Engineer: The target is the DAGKc domain of a probable YegS-like lipid kinase from Shewanella frigidimarina.

Target sequence: MPLTHIRLLLNGKKATNVDIRQSVIALREQGHTIDVRVSWESADMLRFITEAIADNVGRVVIGGGDGSLNEAVNALMQQPQQDHKLEIAVLPLGTANDFATACGISNIIQSTLELAIHGDSYPIDIIRANNNY

Starting minibinder: QELYDPNEPGKSPLSGFLVDGKLIQIPTVDDLESFEKAIKKYDKKTREILKEAFKFLKEARKKGKSSYTSDKFEARRIYLNESFLRYLLKKIQ

The two are predicted to dock like this:
Amino acid sequence: MPLTHIRLLLNGKKATNVDIRQSVIALREQGHTIDVRVSWESADMLRFITEAIADNVGRVVIGGGDGSLNEAVNALMQQPQQDHKLEIAVLPLGTANDFATACGISNIIQSTLELAIHGDSYPIDIIRANNNY
Amino acid sequence: QELYDPNEPGKSPLSGFLVDGKLIQIPTVDDLESFEKAIKKYDKKTREILKEAFKFLKEARKKGKSSYTSDKFEARRIYLNESFLRYLLKKIQ
């Protein structure tokens, strides 16, 4: 199977999550190239998305919830129009009290990262209201 | 609950709208009446923005481009992994 280069973007509180670290180690042992970036402040998402494009990373995994996803989509909309097809995946965090908790958090994190690595990506249209609205 | 149809690029089960920096996901529909029903839960200001954005999206899709811009809106095609699409579909349920 082809090796996937992914970049995992985590907020600072999640960077010490043992289940995430263990999943990254397991995937690296399988031969995957996984970079990790830790977001500290709101401007970091734009910087990391811009960096991932410049580094020719094919896929970014956002570790977080709705706020992090909003920031990532906003960052994508601020990029220059380009031919590259940076793909965005998600690792939902904060699932301690939902169905994922009943199935074990490490199993959900591992399976979600595997989906981010092996799953297909699809074009979706995003409409942003610009400064004149 | 259908996933993206890979045989029709640019057609996805969801349409994304950034309003005041917040991503709002609406099931893809073809007419304004169905869209207005889908956005009833949002406040009046947001619904007005979304209705104008919907009309712009329909225009952008007619042109078939990966991006399209006007004075008020920008449409751009982004690539979402299946994990992201499943997350978004779950959130609108």

Analyst: Every structure and effect described here is a computed prediction, not a measurement.

Engineer: What about swapping binder arginine 76 to asparagine, leucine 80 to methionine and glutamate 82 to tyrosine? The arginine hydrogen-bonds to the target backbone at Met77 and Gln79; the others touch target Ile124 and Leu115.

Analyst: The modelled interaction gets much weaker. Strand pairing survives, but those arginine bonds disappear, and the tyrosine lies against target Asp120 and Tyr122. Asparagine may be too short, though no swap is isolated.

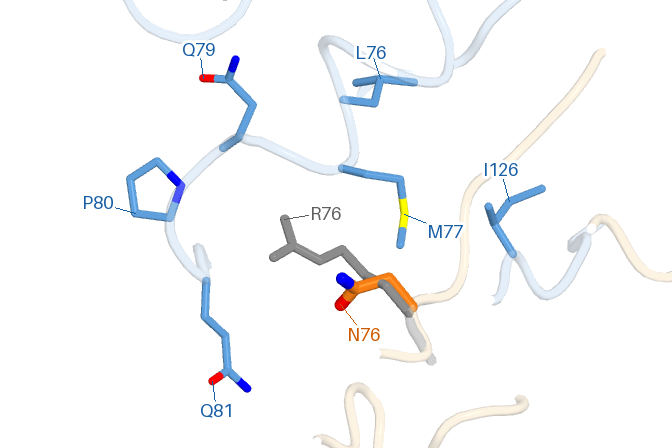
Arginine 76 to asparagine near target Met77 and Gln79, with the old side chain gray, the new orange and target residues blue. Dashes in these pictures mark polar contacts in a single prediction; the description keeps to bonds found in a majority of the models.

Engineer: Back on the start, leucine 23 to serine, lysine 72 to isoleucine and asparagine 81 to arginine? The first two touch target Val73 and Tyr133; the asparagine sits against target Ala89 and Ala116.

Analyst: This is predicted to be very damaging. The binder has no reliable placement, so contacts cannot explain why.

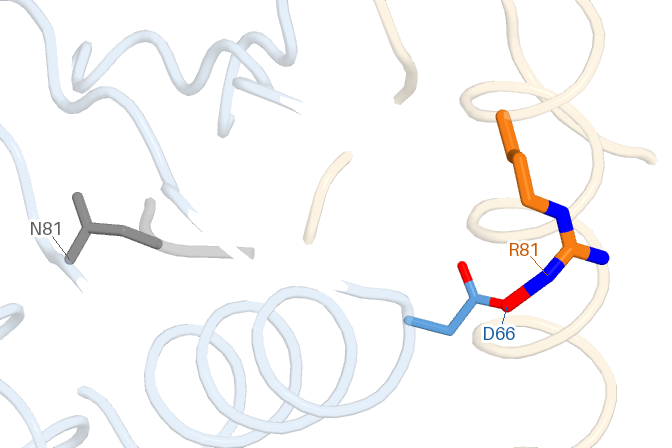
Arginine 81 replacing asparagine near target Asp66, with the old binder overlaid on the new pose.

Engineer: And lysine 72 to tyrosine with phenylalanine 73 to leucine? Both touch target Tyr133, and the phenylalanine also covers Ile127 and Ala129.

Analyst: The pair is predicted to be harmful. Both leave target Tyr133, as do binder Ile49 and Glu52, and the leucine reaches only target Ala129. The phenylalanine ring may hold this cluster together.

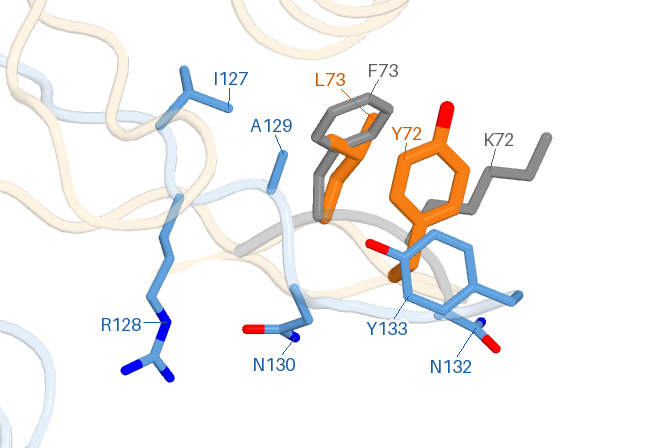
Lysine 72 to tyrosine and phenylalanine 73 to leucine, near target Ile127, Ala129 and Tyr133.

Engineer: How about isoleucine 49 to phenylalanine, beside target Tyr133, with asparagine 81 to isoleucine? That asparagine also hydrogen-bonds to the backbone of target Gly119.

Analyst: The modelled interaction gets far weaker, with no trustworthy arrangement to inspect. Position 81 may need something compact and polar, but either swap could be responsible.

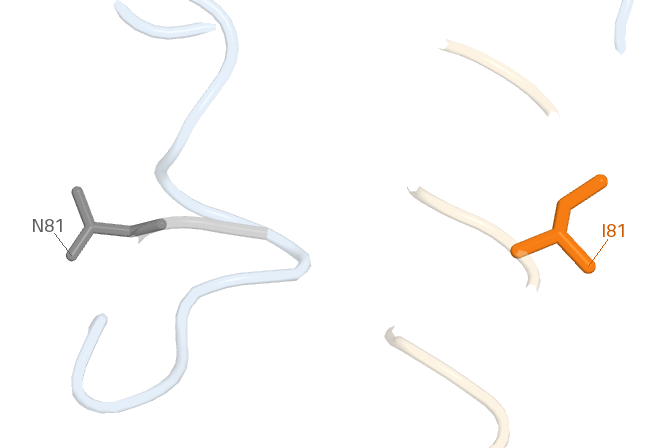
Asparagine 81 to isoleucine, with the old binder overlaid on the new pose.

Engineer: Tyrosine 4 to isoleucine, phenylalanine 17 to leucine and arginine 61 to asparagine? On the target, the tyrosine touches Tyr122 and Pro123, the phenylalanine touches Ile127, and the arginine salt-bridges Asp125.

Analyst: Together they are predicted to be damaging, so the start remains the running best. The isoleucine meets target Tyr122 and Ile124, and the leucine keeps Ile127, but position 61 disengages. Losing its salt bridge plausibly contributes.

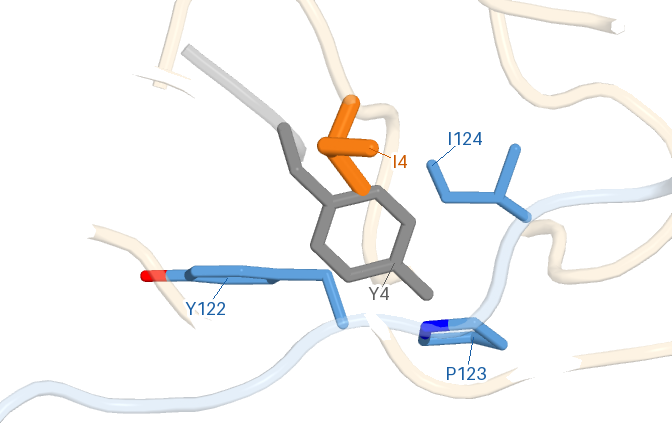
Tyrosine 4 to isoleucine beside target Tyr122, Pro123 and Ile124.

Engineer: What of tyrosine 4 to proline, at that same patch, with glutamate 74 to threonine? The glutamate salt-bridges target Arg128.

Analyst: This design is predicted to be advantageous and becomes the running best. Threonine hydrogen-bonds to target Arg128 and Asn130 and touches Met77, while binder Leu3, Pro4 and Pro6 gather on target Tyr122. Either set of contacts could outweigh the lost charge pair.

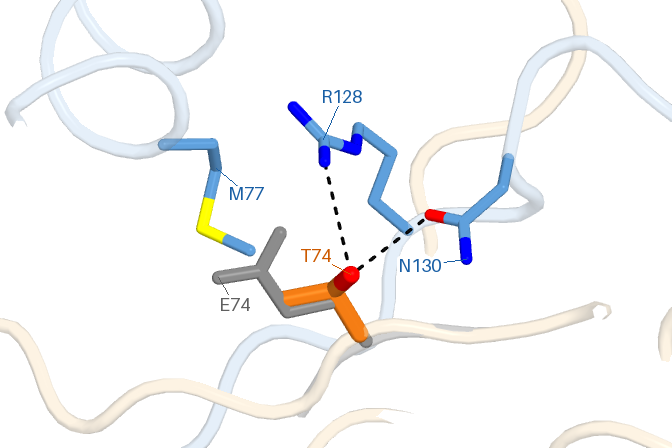
Glutamate 74 to threonine among target Met77, Arg128 and Asn130.

Engineer: From there, leucine 14 to isoleucine and lysine 72 to aspartate? The leucine grazes target Ile124; the lysine contacts target Asn130 and Tyr133.

Analyst: They are predicted to be harmless, without gain, and are not kept. Both positions retain their contacts, and the bond to target Asn130 uses backbone atoms, which probably makes charge less important.

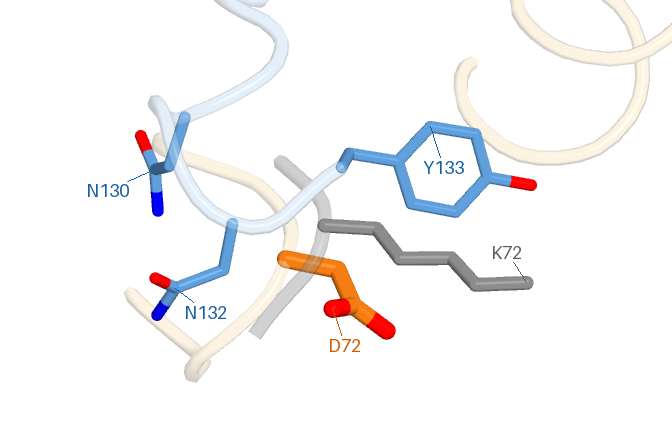
Lysine 72 to aspartate near target Asn130 and Tyr133.

Engineer: Proline 6 to leucine and lysine 72 to serine? These rest on target Tyr122 and Tyr133, respectively.

Analyst: The modelled interaction hardly changes, and the running best stands. Leucine adds target Pro123, while serine loses Tyr133 but keeps the backbone bond. Gains and losses may cancel.

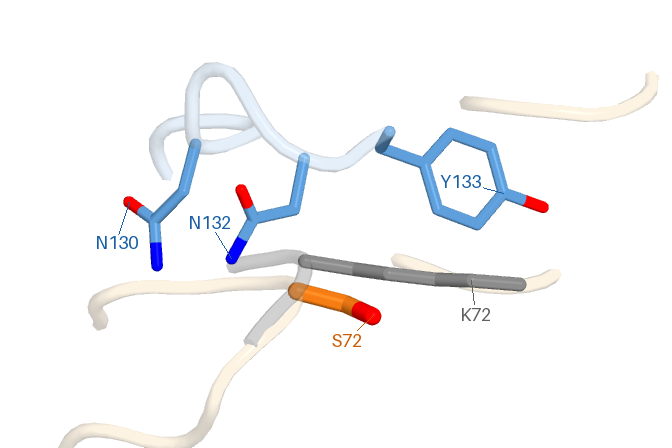
Lysine 72 to serine near target Asn130 and Tyr133.

Engineer: What about aspartate 71 to glutamate and threonine 74 to glutamate? The aspartate's backbone bonds to target Asn130 and Asn132; the threonine contacts target Met77, Arg128 and Asn130.

Analyst: The modelled interaction gets slightly weaker, so neither stays. The salt bridge to target Arg128 returns, but both positions lose Asn130 and position 74 leaves Met77, perhaps a slightly poor trade.

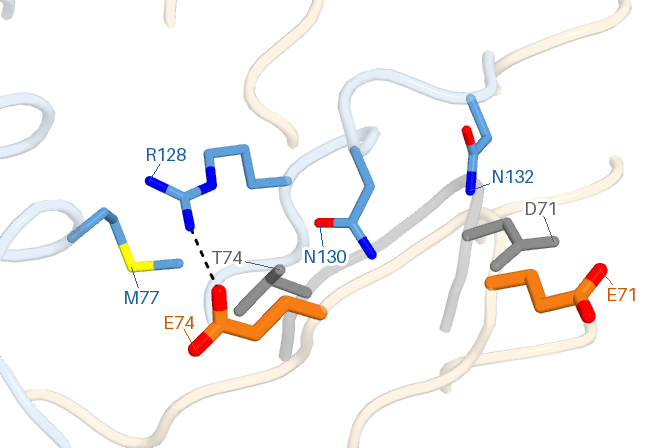
Threonine 74 to glutamate and aspartate 71 to glutamate, near target Arg128, Asn130 and Asn132.

Engineer: Suppose threonine 74 to glutamate comes with glycine 16 to proline instead? The glycine pairs with the target backbone at Asp125 and Ile127.

Analyst: That is predicted to be tolerated, leaving the running best in place. Glutamate again pairs with target Arg128. Proline, lacking an amide hydrogen, loses the bond to target Asp125 but lies against Ile124, Asp125 and Ile126, which may compensate.

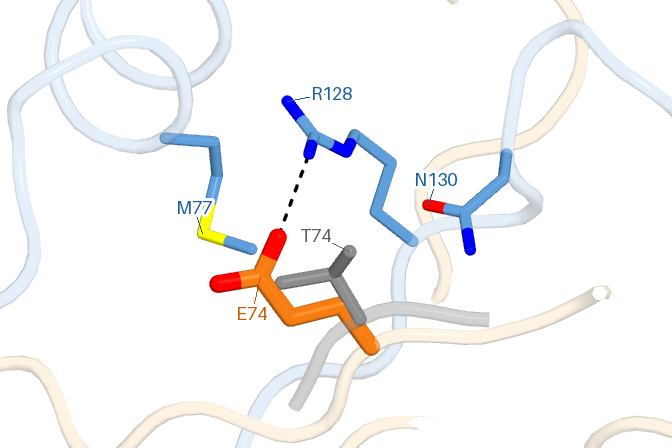
Threonine 74 to glutamate among target Met77, Arg128 and Asn130.

Engineer: And glycine 16 to leucine, on that paired strand, with asparagine 81 to serine? Here the asparagine hydrogen-bonds to the target backbone at Ile88, Ala116 and Gly119.

Analyst: The modelled interaction gets stronger, and both swaps carry forward. Leucine covers target Ile124 and Ile126, though the Asp125 backbone bond goes. Serine keeps only target Ile88 and Ala89. Added hydrophobic burial is a plausible cause, but the swaps come together.

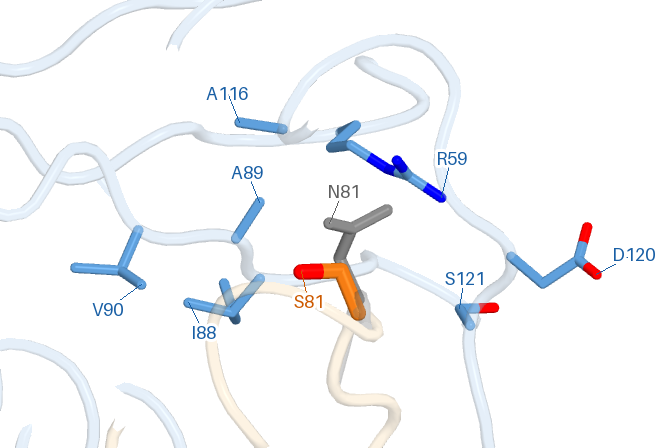
Asparagine 81 to serine near target Ile88, Ala89 and Ala116.

Engineer: Then threonine 74 to aspartate and serine 81 to asparagine? The threonine still touches target Met77, Arg128 and Asn130, and the serine Ile88 and Ala89.

Analyst: This is predicted to be neutral, so the running best holds. Aspartate salt-bridges target Arg128 but loses the other two partners, while asparagine regains target Ala116 and Gly119. The effects may offset, or both be small.

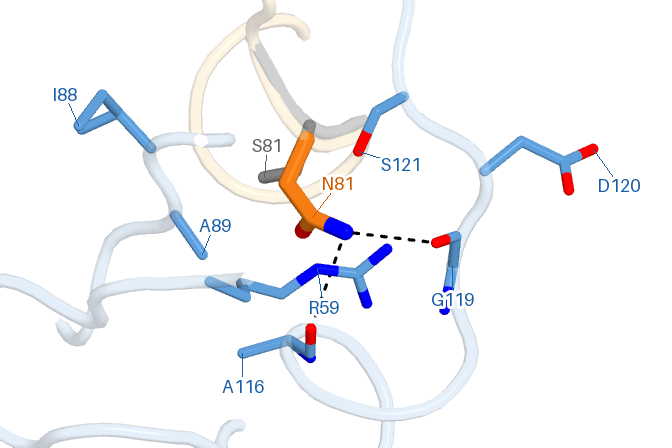
Serine 81 to asparagine near target Ala89, Ala116 and Gly119.

Engineer: Lysine 72 to aspartate, alanine 75 to leucine and leucine 85 to valine? On the target, the lysine meets Asn130 and Tyr133, the alanine scarcely reaches Ile126 and Ile127, and the leucine touches Tyr122 and Ile124.

Analyst: The trio is predicted to be slightly helpful and joins the running best. Aspartate keeps the lysine's contacts, valine only brushes target Tyr122, and the new leucine settles against target Asp125 and Ile127. Filling that space may supply the gain.

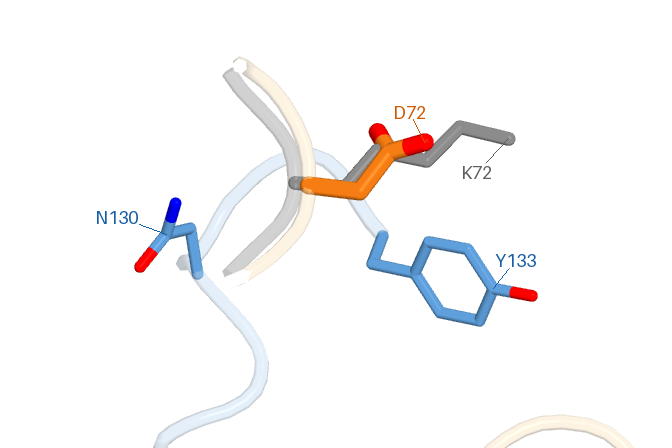
Lysine 72 to aspartate beside target Asn130 and Tyr133.

Engineer: What about lysine 58 to glutamine and phenylalanine 84 to leucine? The lysine has no lasting target contact; the ring touches target Leu69, Val73 and Ile88.

Analyst: They are predicted to be tolerated, with no gain, and are not kept. Glutamine stays off the target, and leucine trades target Val73 for Ala89 and Val90, suggesting that either hydrophobic side chain fits.

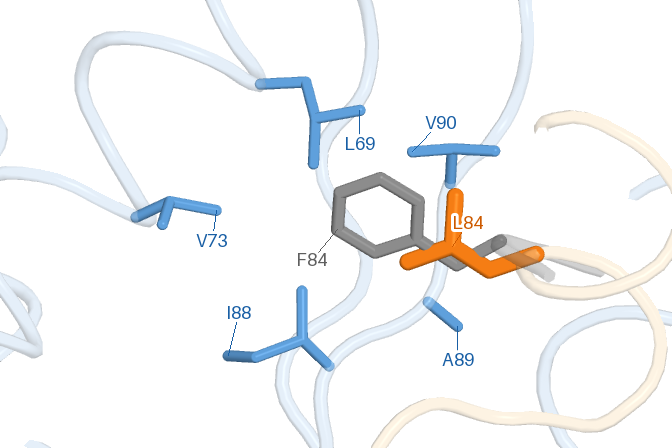
Phenylalanine 84 to leucine among target Leu69, Val73, Ile88 and Val90.

Engineer: Which design is best overall?

Analyst: The one carrying binder Pro4, Leu16, Asp72, Thr74, Leu75, Ser81 and Val85. Its modelled interaction is far stronger than the start's, and its interface is confidently predicted.

Final sequence: QELPDPNEPGKSPLSLFLVDGKLIQIPTVDDLESFEKAIKKYDKKTREILKEAFKFLKEARKKGKSSYTSDDFTLRRIYLSESFVRYLLKKIQ

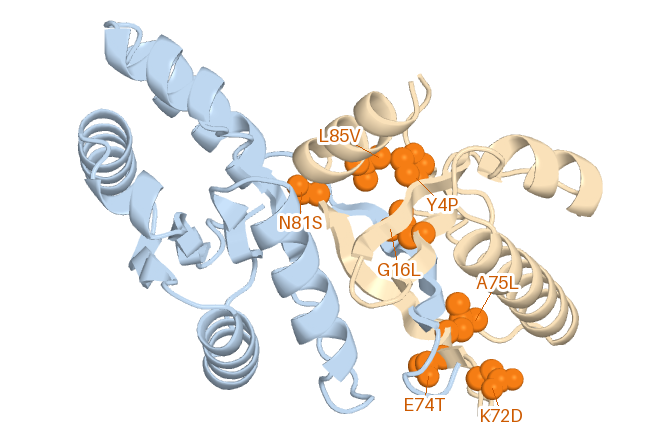
The final complex, with the target pale blue, the binder pale orange and side chains that differ from the start as orange spheres.

Engineer: What does this target want from a binder?

Analyst: The predictions favor backbone pairing from binder positions 16, 18 and 72 to 82 along the target's Asp120 to Asn130 stretch and at Ile88. Over that, they favor hydrophobic cover for target Ile124, Ile126 and Ile127, from binder Leu16, Phe73 and Leu75. They also favor compact polar residues at 74 and 81, threonine and serine in the best design, and keeping binder Arg61 for target Asp125 and Arg76 near target Met77. Position 72 accepts lysine, aspartate or serine, and 84 phenylalanine or leucine.

They disfavor designs with arginine or isoleucine at 81, or shorter replacements for binder Leu23, Arg61, Phe73 or Arg76. Since every design combines swaps, each single-position preference remains an inference.